The target is a bacterial single-stranded DNA-binding protein.

Target sequence: MAINRVTIMGNLTRDAELRKKGDATSVLTFGLAINEKKKDSETGEYVDAPVFVDCALFGARAEALAPYLTKGKKVSVDGRLRYHSWMKNDEKRHALSVLVTDIEFADSKGAGKDTVSAQGQSTEPETYDADIPF

Starting minibinder: DAELRKREIVESLRKYGYEVKINENGDAYFPKHEKANPLIPMIMSYIEENDDVSEKTALDFAEFIVDFIEEQ

Structure prediction before any mutation:
């Protein structure tokens, strides 16, 4: 059996669109912009080179998340690649899309900075770099 | 059973009046509604992965695709 898994993180390029037919047929479609950089061969500088990915999420999770999946929201997605090809005016076209299996908002605490709940988190800003946890 | 549901979707789309062709891999596509084409393999894969999809649900997916096309 082949492995077909995608794990990506990006920002929604537009508000996700929810469509529902019947009791069990809910589909949420959206696009992600994955923030990548590429080295410009002439200048040596890194420039933005975003990767755009189309996604679909099915079922009850799609219904629950639709109000929160708005343009610009940052999410992580696990899913599977799906390939499709077709002919348009005798030209072969193709696309890859992601069938989402898991999705999470990517605004969780990564740095722990929000835990300064009392103003008394008075850790002196003058600390050695060796005190930075990694 | 998944193959029957896939066939029902294609037949329903044709009944709605859409031209639906089959590519060399056996996958259905719209020659004239390109933006809807990626939805087809995702729906078909969902049907394969969920063994108890009913005929009603398959026809609902066809109507979903029709609504998507008509909103473009």
């Amino acid at each position: 059996m082949a492995i077909n898994r995608v794990t990506i993180m990006g920002n929604l390029t537009r508000d996700a669109e929810l469509r529902k037919k019947g009791d069990a047929t809910s589909v949420l479609t959206f696009g992600l912009a994955i923030n990548e950089k590429k080295k410009d061969s002439e200048t040596g500088e890194y420039v933005d080179a975003p990767v755009f990915v189309d996604c679909a999420l099915f079922g009850a999770r799609a219904e629950a998340l639709a109000p929160y999946l708005t343009k610009g929201k940052k999410v992580s997605v696990d899913g599977r690649l799906r390939y499709h090809s077709w002919m348009k005016n005798d030209e072969k076209r193709h696309a890859l899309s992601v069938l989402v299996t898991d999705i999470e908002f990517a605004d969780s605490k990564g740095a722990g900075k929000d835990t300064v709940s009392a103003q008394g988190q008075s850790t002196e800003p003058e600390t050695y770099d060796a005190d930075i946890p990694f | 059973d998944a193959e029957l549901r896939k066939r029902e979707i294609v037949e329903s789309l044709r009944k709605y009046g859409y031209e639906v062709k089959i590519n060399e891999n056996g996958d259905a596509y719209f020659p004239k509604h390109e933006k809807a084409n990626p939805l087809i393999p995702m729906i078909m894969s969902y049907i394969e992965e969920n063994d108890d999809v009913s005929e009603k649900t398959a026809l609902d997916f066809a109507e979903f695709i029709v609504d998507f096309i008509e909103e473009q």

All structures and binding effects described here are inferred by computation, and none has been measured.

## Trial 1: E49→V

The predicted affinity of the E49→V variant, set against the starting design, comes out behind. E49, on the binder's second helix, forms salt bridges with target R80 and R82. Valine still touches R80 but cannot pair with either charge. Binder E48 picks up a bridge to R82, apparently too little to compensate, so the starting design remains the parent sequence.

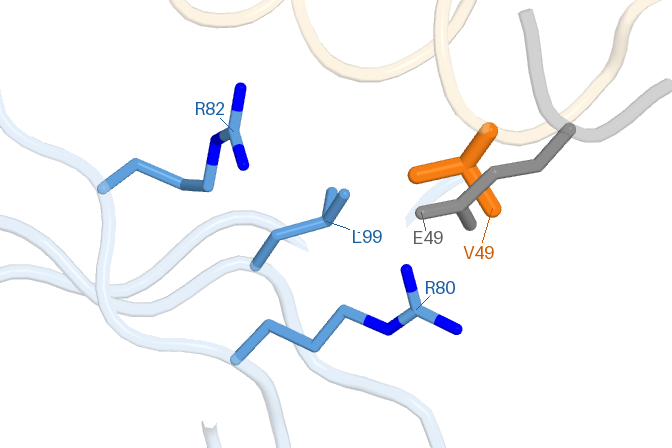
E49→V beside target R80, R82 and L99, with the old side chain in gray, the new one in orange and target residues in blue. Each close-up shows one of several predicted models, with close polar atoms joined by dashes; the description keeps to bonds found in a majority of the models.

## Trial 2: P41→G

Honestly, the P41→G mutant looks like a large improvement in predicted binding. Proline in helix 2 rests against target H84, which glycine hardly reaches. Meanwhile, binder D27 gains contact with H84 and hydrogen bonds to target S85, including its backbone. Removing the rigid ring may let the binder's second strand settle closer to the target. G41 joins the parent sequence.

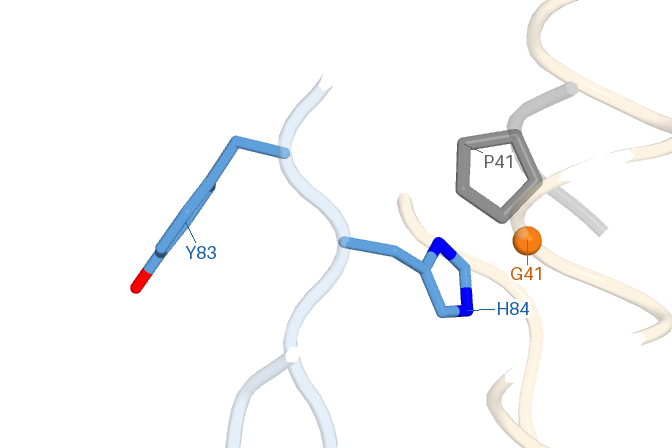
P41→G with target Y83 and H84.

## Trial 3: A28→P and E49→V

A28→P plus E49→V on the target: a probable wash, as modelled. Proline keeps the backbone hydrogen bond from strand 2 to target H84. Valine again gives up the bridges to target R80 and R82, and binder D27 loses its contacts with H84 and S85. The contacts don't explain why these losses cost so little here. Neither mutation is kept.

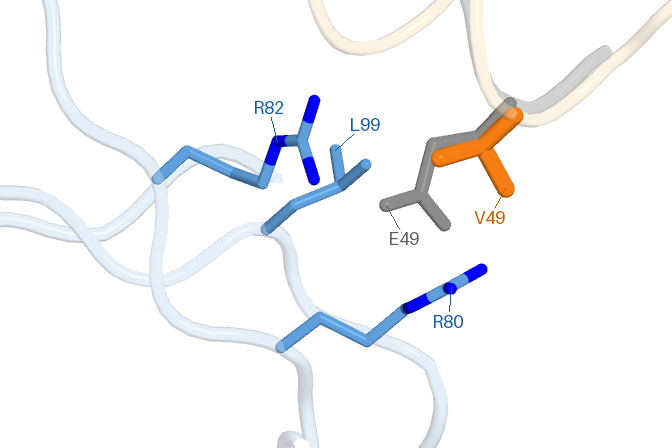
E49→V near target R80, R82 and L99.

## Trial 4: S45→Y and E63→T

With S45→Y and E63→T, computed affinity falls behind that of the parent sequence. In helix 2, S45 touches target R82, while tyrosine also reaches L99 and hydrogen bonds to R80. In helix 3, threonine preserves the contact with target K21.

However, binder E49 loses its bridge to R82, and binder D27 its hydrogen bonds to target S85. The bulky ring may displace better interactions, though the two mutations cannot be judged separately. Both are dropped.

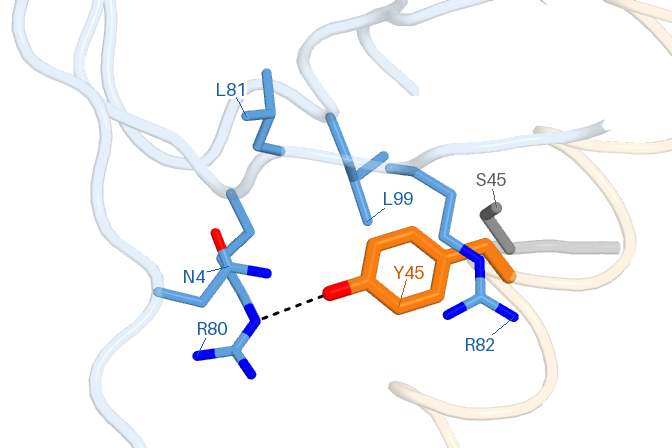
S45→Y among target residues including R80, R82 and L99.

## Trial 5: Y29→F and I43→D

The Y29→F, I43→D mutant looks like a big step backward in the prediction. In the parent sequence, Y29 on strand 2 lies against target W86 and M87, and I43 on helix 2 meets target F58. The variant cannot be placed reliably on the target, so its contacts are unknown. Putting a charge against phenylalanine seems the harsher change, but the missing tyrosine hydroxyl could matter too. Neither is carried forward.

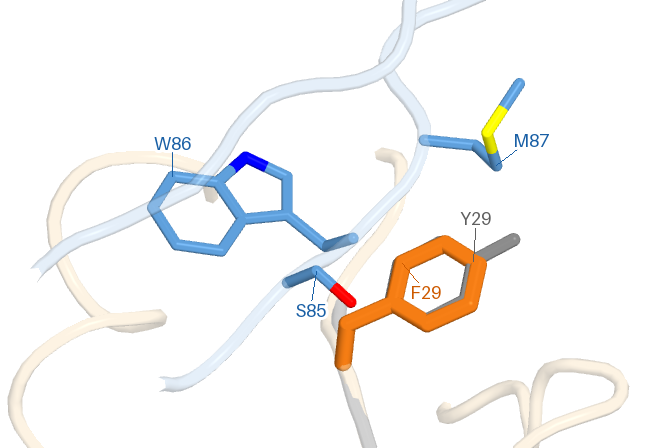
Y29→F, laid onto the earlier design's pose, with target S85, W86 and M87.

## Trial 6: T57→D

T57→D on the target: a probable improvement in modelled binding. T57, in helix 3, only grazes target loop residues A24 and T25, whereas aspartate hydrogen bonds to T25. A carboxylate is a good acceptor and plausibly helps secure the helix against this loop. Binder E34 also regains a salt bridge with target K88. D57 enters the parent sequence.

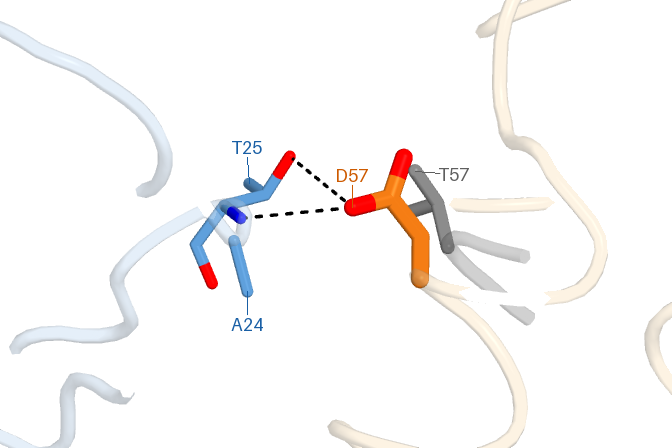
T57→D next to target A24 and T25.

## Trial 7: M42→T and I43→Y

The expected affinity of the M42→T, I43→Y variant comes out far behind the parent sequence. M42 extends from helix 2 across target A56, R82, S97 and L99, while the shorter threonine reaches only A56 and F58. Tyrosine at 43 still meets target F58, but binder F61 loses its hold on target T25, V27 and F58. Together, the mutations seem to disturb the hydrophobic packing shared by two helices, and both are discarded.

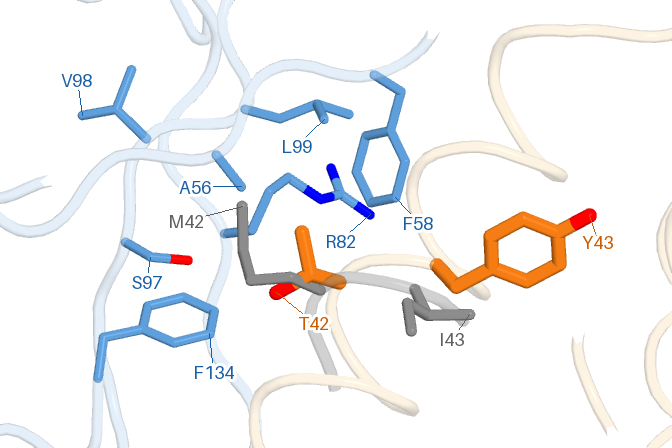
M42→T and I43→Y with target residues including A56, F58, R82, S97 and L99.

## Trial 8: E34→R and M42→D

Honestly, the E34→R, M42→D mutant looks like a step backward in predicted binding. E34, in helix 2, hydrogen bonds to target W86 and pairs with K88 and R93. Arginine forfeits those bonds and puts a positive charge near K88. Aspartate at 42 keeps target A56 and hydrogen bonds to S97, but no longer reaches R82 or L99. Charge repulsion and reduced packing could both contribute. The parent sequence stands.

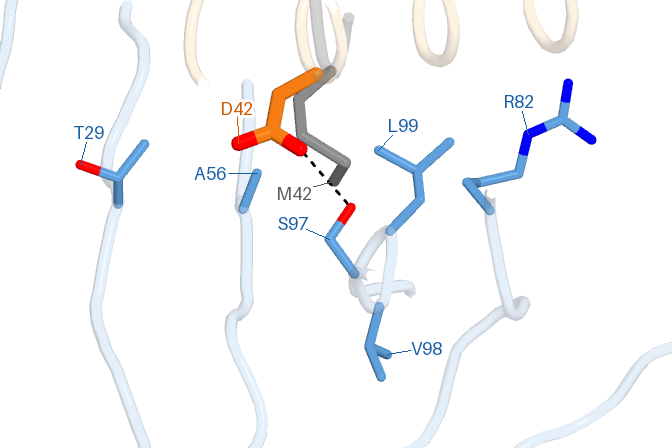
M42→D with target residues including A56, R82, S97 and L99.

## Trial 9: Y46→V

Y46→V on the target: probable impairment, and the computed loss is large. Y46, in helix 2, spans target T25 and F58, while valine retains only F58. Binder S45 also loses a hydrogen bond to target R82, and binder E34 its bridge to target K88. The aromatic ring's reach probably helps seat the whole helix, so tyrosine stays.

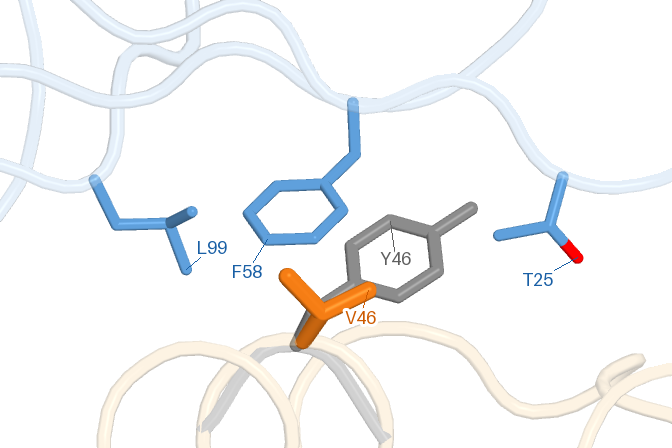
Y46→V beside target T25, F58 and L99.

## Trial 10: E34→M

Set against the parent sequence, the E34→M variant comes out far behind in predicted affinity. Methionine still lies against target W86 and K88, but the hydrogen bond to W86 and the bridges to K88 and R93 disappear. With no other contacts changing, the carboxylate appears to be what matters, and E34 stays. The contacts leave unexplained why this fares worse than the double mutant containing E34→R.

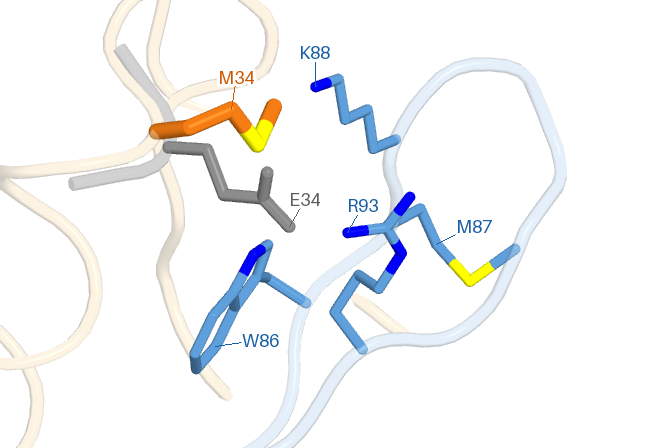
E34→M with target W86, M87, K88 and R93.

## Trial 11: P38→I and F64→I

The P38→I, F64→I mutant looks like an improvement in the model. In helix 2, I38 keeps proline's contact with target A95 but loses W86. In helix 3, I64 stays against target R19, K20 and K21 but loses V27. Binder M42 trades target L99 for D54, and binder D60 gains target K21.

Replacing proline may relax the helix, or the smaller residue at 64 may fit better, but neither mutation is tested alone. Both join the parent sequence.

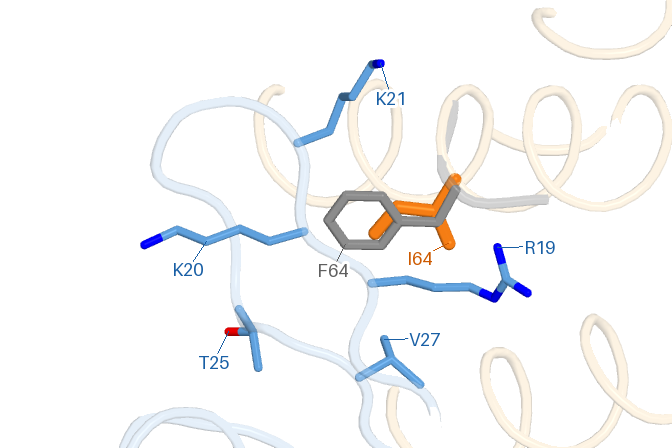
F64→I near target R19, K20, K21, T25 and V27.

## Trial 12: D51→G

D51→G on the target: a probable wash, by prediction. This position sits in a binder loop, where neither aspartate nor glycine makes a lasting contact with the target. That likely explains why removing the charge matters so little. The parent sequence keeps D51.

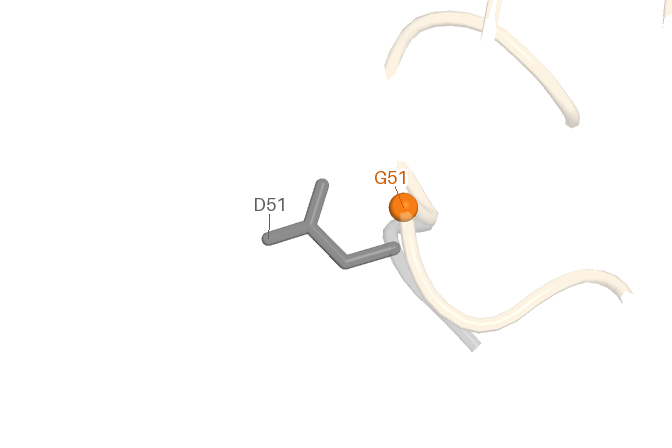
D51→G, with no target residue close enough to draw.

## Trial 13: S45→G and D60→A

The computed affinity of the S45→G, D60→A variant comes out ahead of the parent sequence. Glycine largely gives up serine's contact with target R82, and alanine in helix 3 keeps target K21 while losing A24. Elsewhere, binder K56 gains a salt bridge to target D23, and binder N25 a hydrogen bond to target S85. Removing a negative charge near D23 may suit that loop. Both mutations are carried forward.

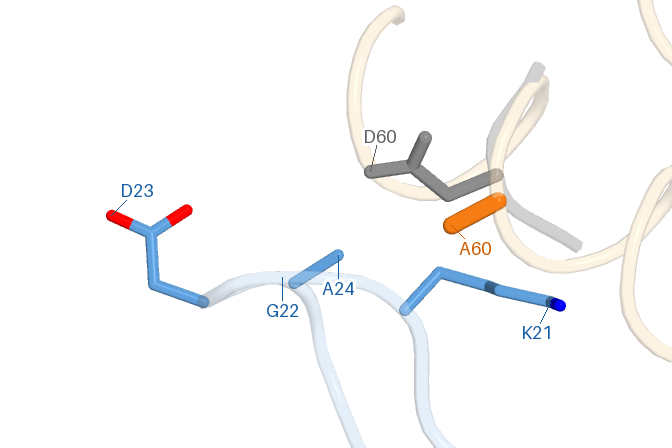
D60→A alongside target K21, G22, D23 and A24.

## Trial 14: G45→S

Honestly, the G45→S reversion looks like a wash in predicted binding. Serine touches target R82 again, while binder N25 loses its hydrogen bond to target S85 and binder E34 regains its bridge to target K88. Since serine and glycine perform about equally with A60 present, D60→A probably supplies the previous trial's gain. The parent sequence retains G45.

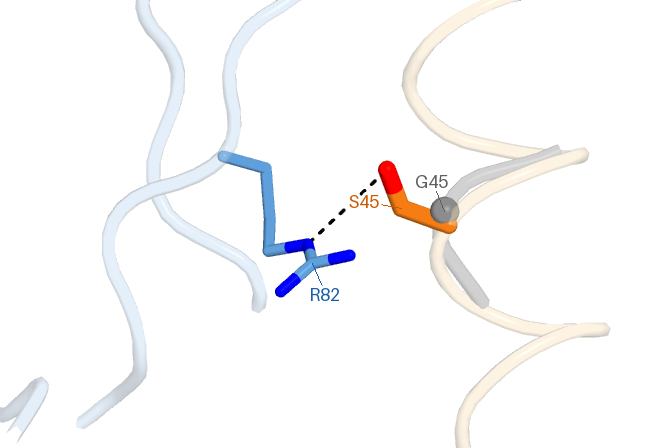
G45→S next to target R82.

## Trial 15: E24→M

E24→M on the target: a probable wash in computed affinity. E24 reaches from a binder loop to form a salt bridge with target K92, and methionine finds no consistent partner. Salt bridges exposed to water often contribute little, which may be the case here. The mutation is not adopted.

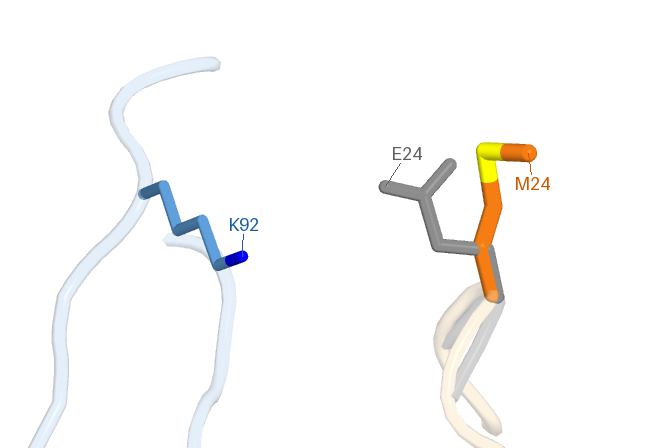
E24→M near target K92.

## Trial 16: N37→E

The modelled affinity of the N37→E variant comes out behind the parent sequence. N37, in helix 2, leans on target W86. Glutamate keeps that contact and adds packing and a hydrogen bond with target H84. However, binder D27 loses its contact with H84 and its bond to the target S85 backbone, and binder N25 loses its bond to S85. Glutamate seems to compete with a better arrangement, so N37 stays.

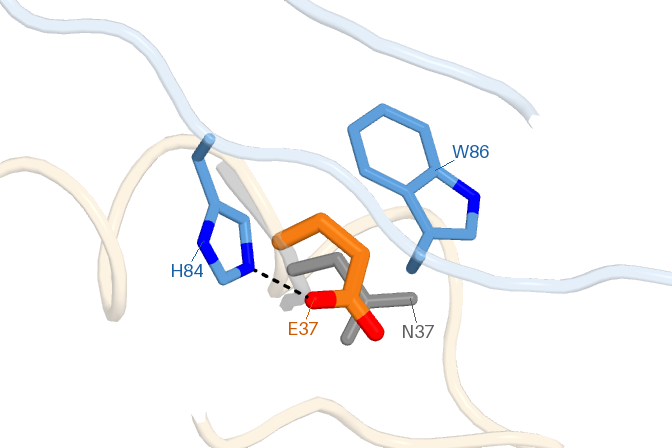
N37→E with target H84 and W86.

## The final design and what the target wants

The best design overall is the one from trial 13. It carries P38→I, P41→G, S45→G, T57→D, D60→A and F64→I, and is predicted to bind far better than the starting design, with a confidently modelled interface.

Final sequence: DAELRKREIVESLRKYGYEVKINENGDAYFPKHEKANILIGMIMGYIEENDDVSEKDALAFAEIIVDFIEEQ

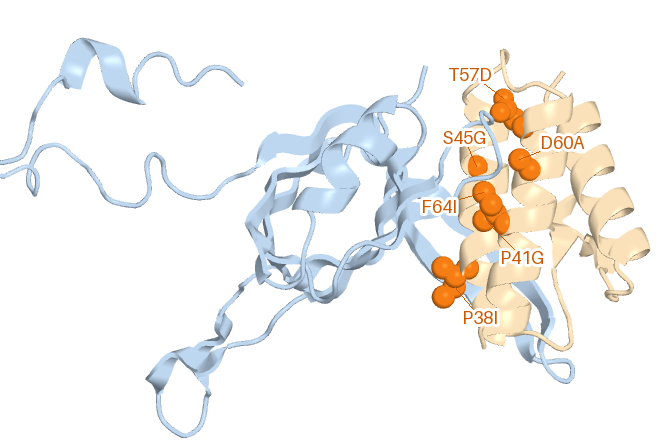
The whole final complex, with the target in pale blue, the binder in pale orange and side chains that differ from the start as orange spheres.

The predictions favor a hydrophobic center, with binder M42, I43, Y46 and F61 covering the target surface around A56, F58 and L99. The clearest evidence is for a large aromatic residue at 46. Support for methionine at 42 and isoleucine at 43 comes only from double mutants.

Around that center, they favor acidic side chains with specific partners: binder E34 for target W86 and R93, binder E49 for target R80 and R82, and binder D57 for target T25. The case for E49 is less firm, since its loss is tolerated in one double mutant. Small residues suit binder position 41, where glycine appears to let D27 engage target H84 and S85, and probably position 60. Isoleucines at binder 38 and 64 are favored as a pair, 45 accepts glycine or serine, and loop positions 24 and 51 tolerate the mutations tried.

The predictions argue against removing the carboxylate at 34, shrinking 46 or, less certainly, putting charges into the hydrophobic center. They also caution against new contacts that come at the expense of the hydrogen bonds to target S85, as with glutamate at binder position 37.